Student: The target is a Clan AA aspartic protease from the Patescibacteria group.

Its sequence: MIHGAIYNSRPLIPLTIGWNSKTQEVTALVDTGFTGELKISLKDAVELGIETTHTELITLADENTVGMFAGLAQVSMEGAQKTMEVLISDGMPIIGVGLLKKFGYILTVNFPASLVSLKK

The starting minibinder: DSEVARRIYQFFREHGKEVPGLSPRGLRLLWRLIEILYGYEDDPAKMIEKVKEHLETEEVKKLSKQDKRVHVLLLQAVGLNEIANEFAFLFVN

Tutor: Every structure and outcome we discuss is a prediction, and none rests on a binding measurement.

Student: The first round is Y38W. In the binder's second helix, Tyr38 lies against the target's Leu42, Lys43 and Val46. What does a larger ring do?

Tutor: It ranks far worse than the start, and the binder has no reliable predicted placement. My inference is that tryptophan's double ring fits poorly against this helical patch of the target.

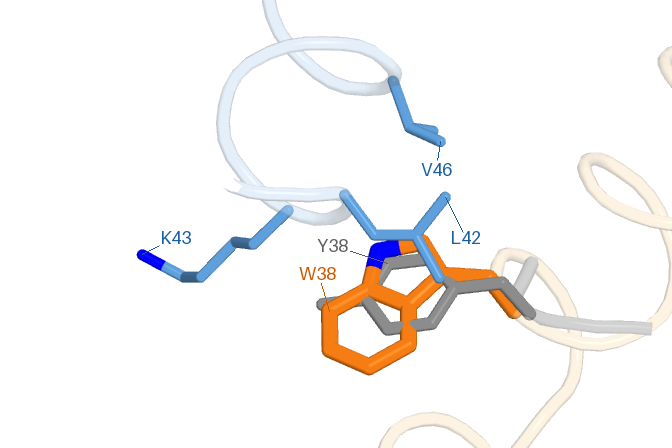
Y38W is shown with the old side chain gray, the new one orange, and target residues Leu42, Lys43 and Val46 blue. Here and below, any dashes link polar atoms that lie close in one sampled model; the discussion ignores those that don't recur across predictions.

Student: What about Y38D, which puts an acid where the tyrosine meets the target's Lys43?

Tutor: That is predicted to be very harmful, and the binding geometry is again uncertain. Any attraction to the lysine probably cannot make up for losing a ring that covers the target's Leu42 and Val46. Tyr38 stays.

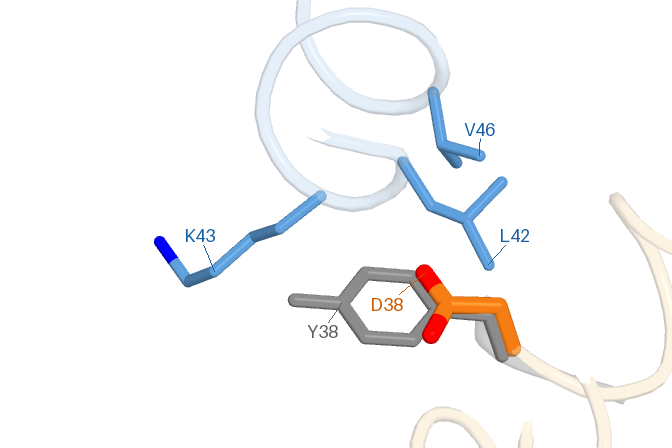
Y38D is shown beside target residues Leu42, Lys43 and Val46.

Student: L27G removes a second-helix side chain that touches the target's Thr53, His54, Thr55 and Phe69. How does it fare?

Tutor: It ranks about the same, so the start remains the best design so far. Glycine only grazes the target's Thr52 and Phe69, which suggests that the leucine's contacts bring little net benefit.

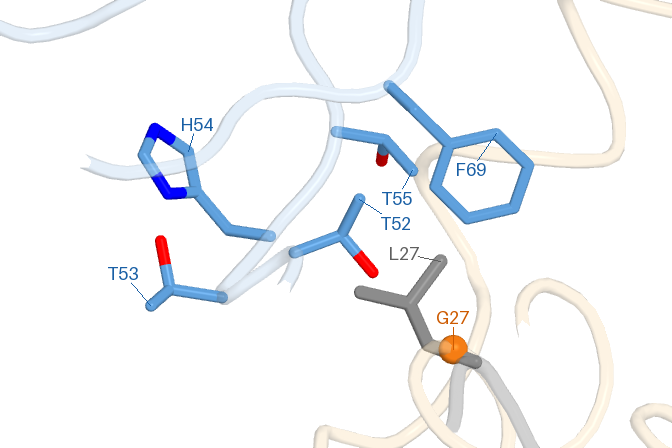
L27G is shown with target residues Thr52, Thr53, His54, Thr55 and Phe69.

Student: And L27A, leaving a methyl group in place of that leucine?

Tutor: This is predicted to be harmless, with no gain, and is not kept. Alanine brushes the target's Thr55 and Phe69, while the binder's Val19 loses contact with Phe69. A large side chain seems dispensable here.

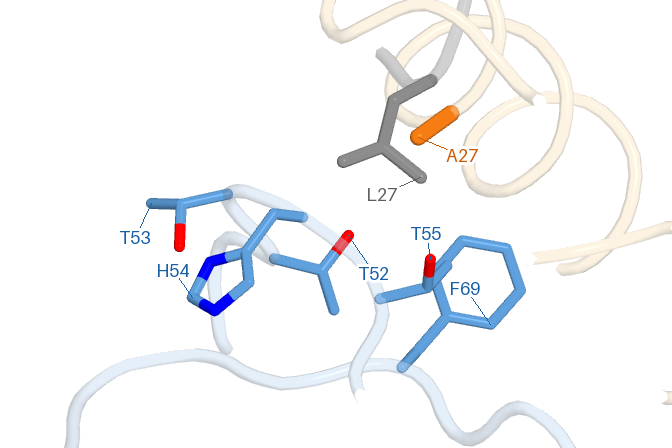
L27A is shown with target residues Thr52, Thr53, His54, Thr55 and Phe69.

Student: In the binder's first helix, Ala5 only just reaches the target's Leu42. What happens with A5Y?

Tutor: The design ranks worse and is set aside. There is no trustworthy arrangement from which to read new contacts, though a tyrosine may need more room than this edge of the interface offers.

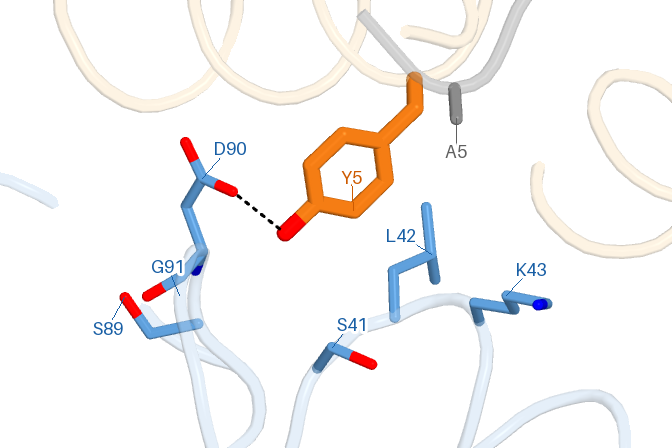
A5Y is shown near target residues Ser41, Leu42, Lys43, Ser89, Asp90 and Gly91.

Student: Q66E changes the binder's Gln66, in the fifth helix, which has no lasting contact with the target. Does the charge matter?

Tutor: The ranking is essentially unchanged, and the replacement is not carried forward. Glutamate also stays clear of the target, which probably explains the indifference.

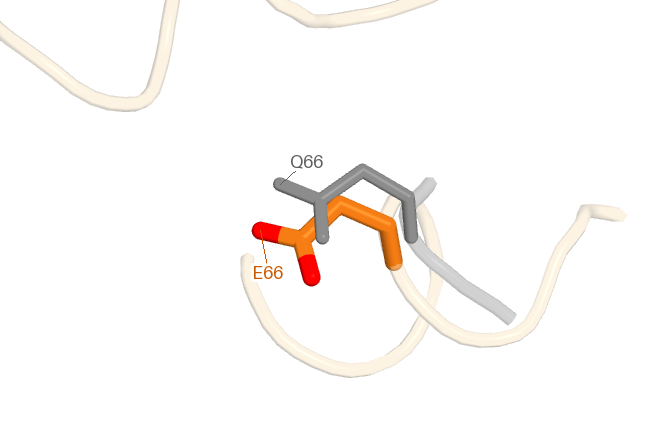
Q66E is shown with no target residue near enough to draw.

Student: Next is W31F. The binder's Trp31, in the second helix, rests against the target's Leu42, Ala45, Thr52, Phe69 and Ile88, and hydrogen-bonds to the backbone of its Ile50.

Tutor: This replacement is expected to hurt, and it leaves the binder's position in doubt. Phenylalanine is still aromatic, but it covers less surface and lacks the ring NH that donates the hydrogen bond. Either loss could matter.

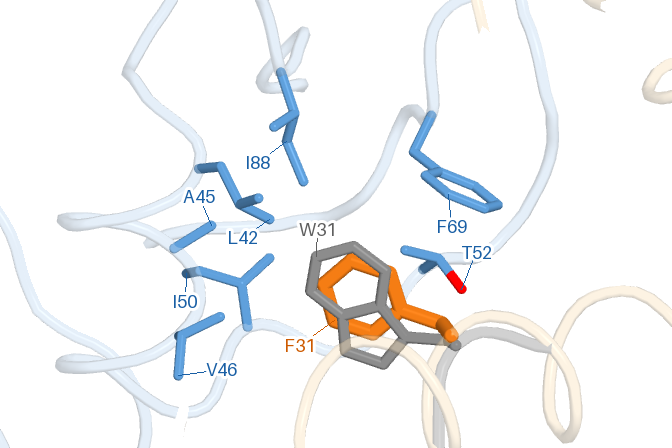
W31F is shown among target residues Leu42, Ala45, Val46, Ile50, Thr52, Phe69 and Ile88.

Student: One turn along that helix, Ile34 touches the target's Phe69. What does I34R do?

Tutor: It ranks far worse than the start, with no dependable model of the complex. A long, charged side chain is probably hard to accommodate beside this largely nonpolar surface.

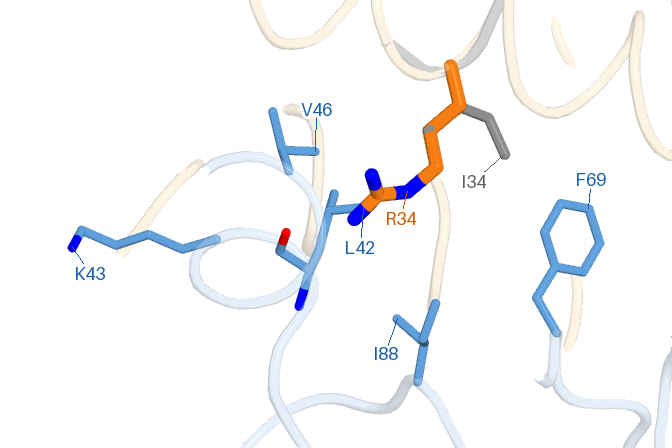
I34R is laid onto the earlier design's pose, with target residues Leu42, Lys43, Val46, Phe69 and Ile88.

Student: W31L returns to the binder's tryptophan, with its broad nonpolar contacts and its bond to the target's Ile50. How does leucine compare?

Tutor: It is expected to hurt badly, and no convincing placement emerges. Both replacements remove the hydrogen bond, and leucine also gives up the flat ring, so hydrophobicity alone appears insufficient. Trp31 stays.

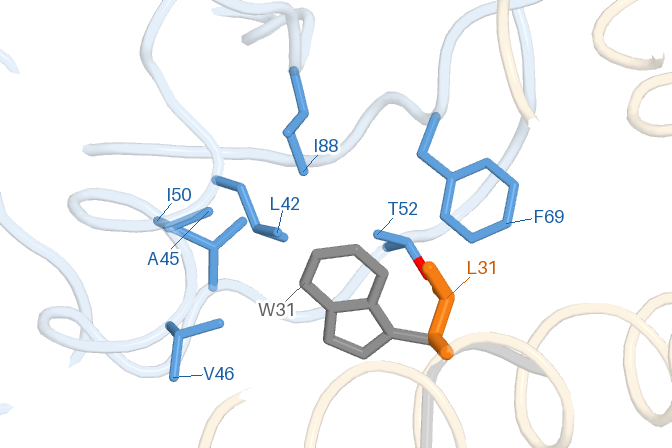
W31L is laid onto the earlier design's pose, with target residues including Leu42, Ile50, Phe69 and Ile88.

Student: I34F puts an aromatic ring where isoleucine meets the target's Phe69. What is the result?

Tutor: The design ranks far worse, so the start still stands. The model is too uncertain to show whether the rings meet. Since arginine and phenylalanine differ so much in chemistry, their shared bulk is the likely problem.

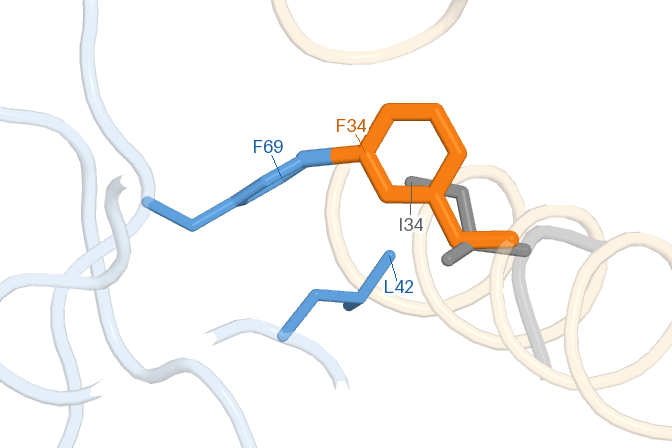
I34F is shown beside target residues Leu42 and Phe69.

Student: The binder's Pro20, in the first helix, sits against the target's Leu57. What about P20A?

Tutor: That is predicted to be helpful and gives the best design so far. Ala20 keeps the Leu57 contact, and the binder's Leu27 now reaches the target's Thr52. Removing proline's backbone constraint may let this stretch settle more comfortably.

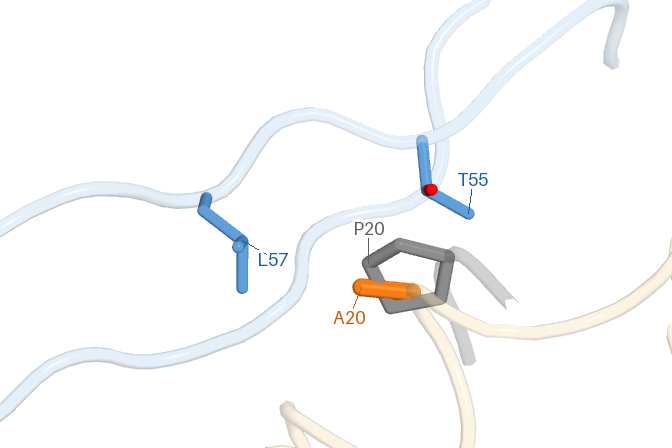
P20A is shown with target residues Thr55 and Leu57.

Student: With Ala20 in place, F12M replaces a first-helix ring that leans on the target's Phe69. How does it rank?

Tutor: Better, and it is carried forward. Met12 lies along the target's Gly67, Met68 and Phe69, and its backbone hydrogen-bonds to that of Gly67. Meanwhile the binder's Leu27 loses the target's Thr52 and Thr55. The flexible methionine plausibly lets the two backbones approach while still supplying nonpolar contact.

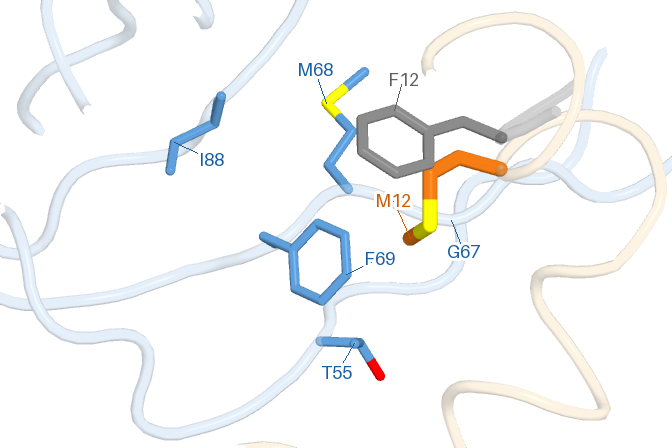
F12M is shown with target residues Thr55, Gly67, Met68, Phe69 and Ile88.

Student: On that design, I34S trades the isoleucine beside the target's Phe69 for a small polar residue. What follows?

Tutor: It is expected to help, and joins Ala20 and Met12 in the best design so far. Ser34 hardly reaches Phe69, and the binder's Val19 loses that contact, but its Trp31 gains one with the target's Val46. A small residue may let the helix sit closer, which fits the poor showing of both larger ones, although those were tried on the starting design.

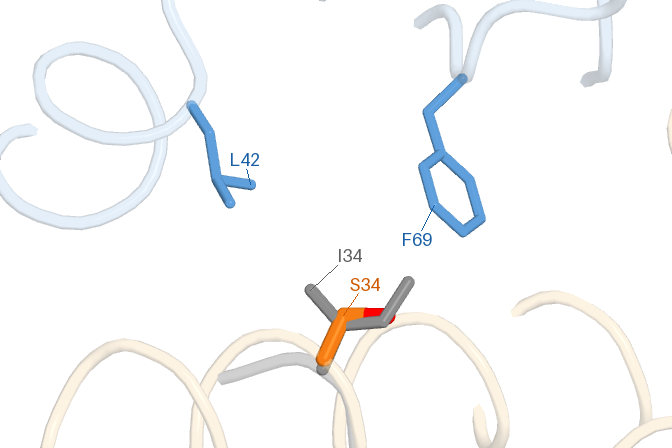
I34S is shown beside target residues Leu42 and Phe69.

Student: Val19, in the binder's first helix, now rests on the target's Thr55. Does one extra carbon, in V19I, make a difference?

Tutor: It is predicted to be very harmful. Ile19 only skims Thr55. The binder's Met12 stops packing against the target's Gly67 and Met68, and its Ala20 loses a contact with Thr55, though its Leu27 gains one. The added bulk seems to disturb the neighbours' fit.

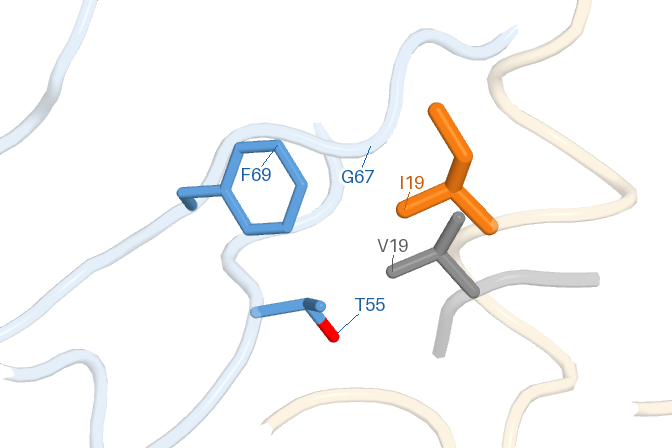
V19I is shown with target residues Thr55, Gly67 and Phe69.

Student: M12Q puts a polar side chain of similar length where methionine meets the target's Gly67, Met68 and Phe69. How does that round go?

Tutor: It ranks far worse, so Met12 stays. Gln12 retains only Phe69, without the backbone hydrogen bond, and the binder's Val19 and Ala20 both leave the target's Thr55. Taken with phenylalanine, this suggests the position needs to be both flexible and nonpolar.

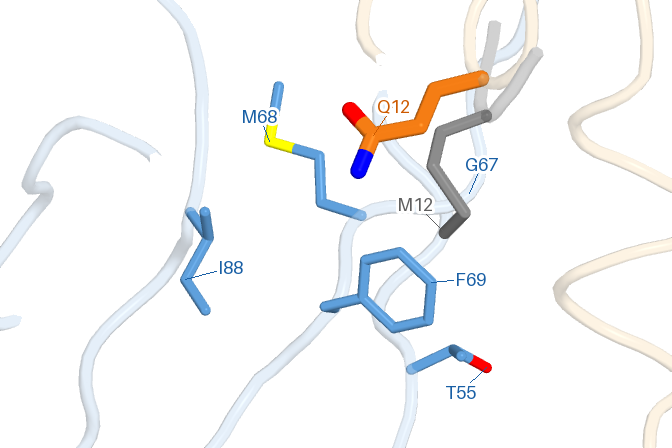
M12Q is shown with target residues Thr55, Gly67, Met68, Phe69 and Ile88.

Student: The binder's Lys17, in the first helix, touches the target's Thr65. What does K17L do?

Tutor: It is expected to hurt a great deal and is dropped. Leu17 makes no persistent target contact, and the binder's Trp31 loses the target's Val46. A long polar side chain may suit this spot, but the contacts do not explain so large an effect.

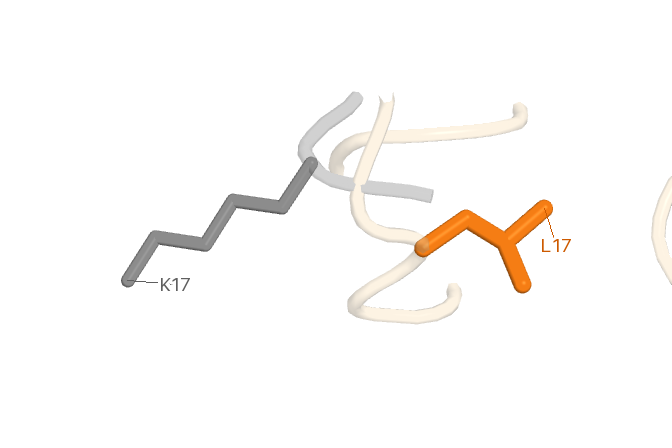
K17L is shown with the old binder laid onto the new pose and no target residue near enough to draw.

Student: And V19L, a differently branched replacement for the valine on the target's Thr55?

Tutor: It ranks worse than the best design so far. Leu19 reaches the target's Thr55, Gly67 and Phe69, yet the binder's Met12 no longer packs against Gly67, nor its Ala20 against Thr55. As with isoleucine, a larger residue appears to displace its neighbours. Val19 stays.

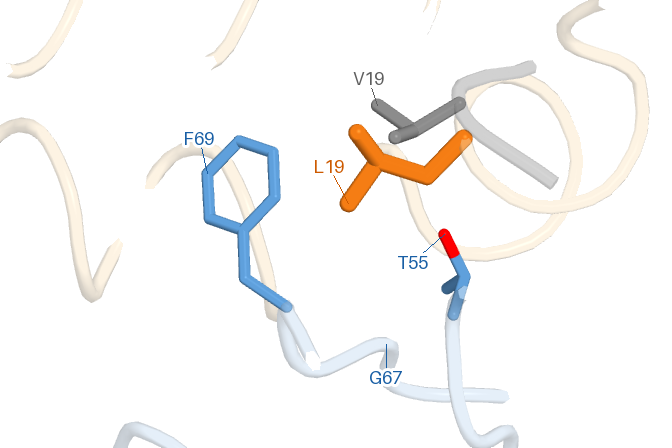
V19L is shown with target residues Thr55, Gly67 and Phe69.

Student: E49R reverses a charge in the binder's third helix, where Glu49 has no stable contact with the target. Any effect?

Tutor: It is predicted to be harmless, ranking about level, and is not kept. Arginine finds no regular partner on the target either, so the position probably has little bearing on the interface.

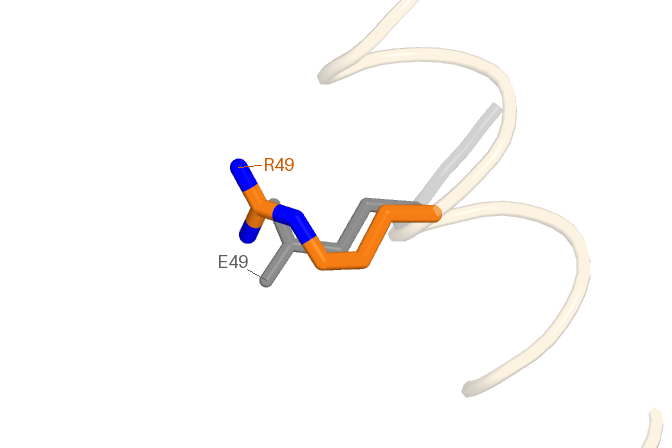
E49R is shown with no target residue near enough to draw.

Student: L27A comes up again, now alongside Met12, Ala20 and Ser34. Here the binder's Leu27 touches the target's His54 and Phe69. What happens?

Tutor: This time it ranks better and is kept. Ala27 retains His54, and the binder's Val19 gains a backbone hydrogen bond to the target's Thr55. The binder's Lys17 and Ala20 lose the target's Thr65 and Thr55, respectively. The smaller residue may allow a closer approach to the strand in this setting, so a replacement's value can depend on what surrounds it.

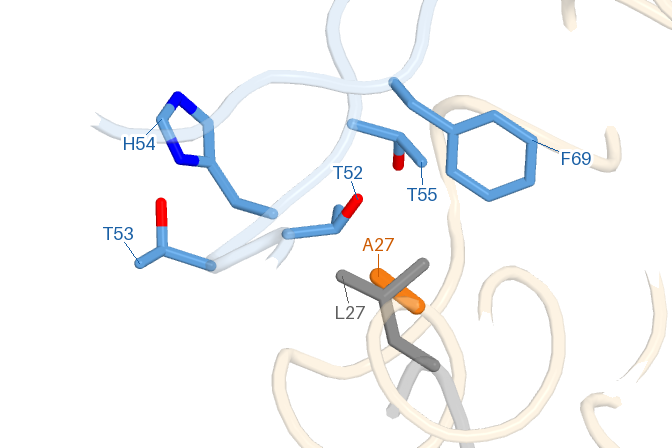
L27A is shown with target residues Thr52, Thr53, His54, Thr55 and Phe69.

Student: Which design is best overall?

Tutor: The one carrying F12M, P20A, L27A and I34S. It ranks far better than the start, and its interface is predicted with confidence.

Its sequence: DSEVARRIYQFMREHGKEVAGLSPRGARLLWRLSEILYGYEDDPAKMIEKVKEHLETEEVKKLSKQDKRVHVLLLQAVGLNEIANEFAFLFVN

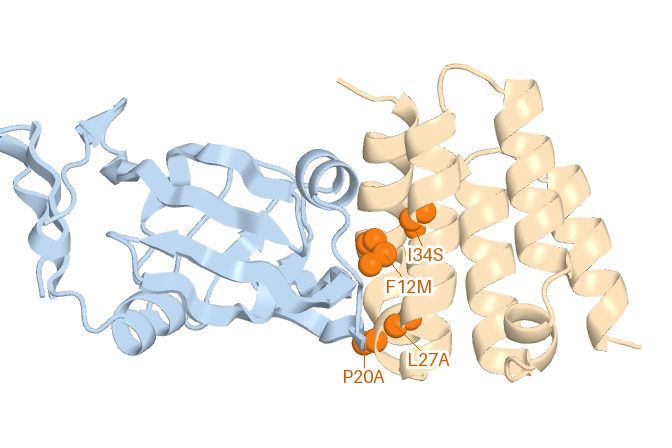
The whole final complex is shown with the target pale blue, the binder pale orange, and side chains that differ from the start as orange spheres.

Student: So what does this target want from a binder?

Tutor: The predictions favor two aromatic anchors on the binder's second helix. Trp31 covers the nonpolar surface around the target's Leu42, Phe69 and Ile88 and bonds to the backbone of its Ile50, while Tyr38 covers the target's Leu42, Lys43 and Val46. The binder's Ile8, Tyr9, Arg13 and Leu30 also make contacts, but no round tests them.

Along the target's strands, the predictions favor a flexible, nonpolar methionine at binder position 12 and a compact valine at 19, whose backbones bond to the target's Gly67 and Thr55. Small residues suit the positions around them: alanine at 20, serine at 34 and, with the other replacements present, alanine at 27. Lysine is preferred to leucine at 17, although its contact with the target's Thr65 appears dispensable. The charge changes at binder positions 49 and 66 make little difference.

What the predictions disfavor is replacing either aromatic anchor, putting polar glutamine at 12, or adding bulk at 5, 19 or 34.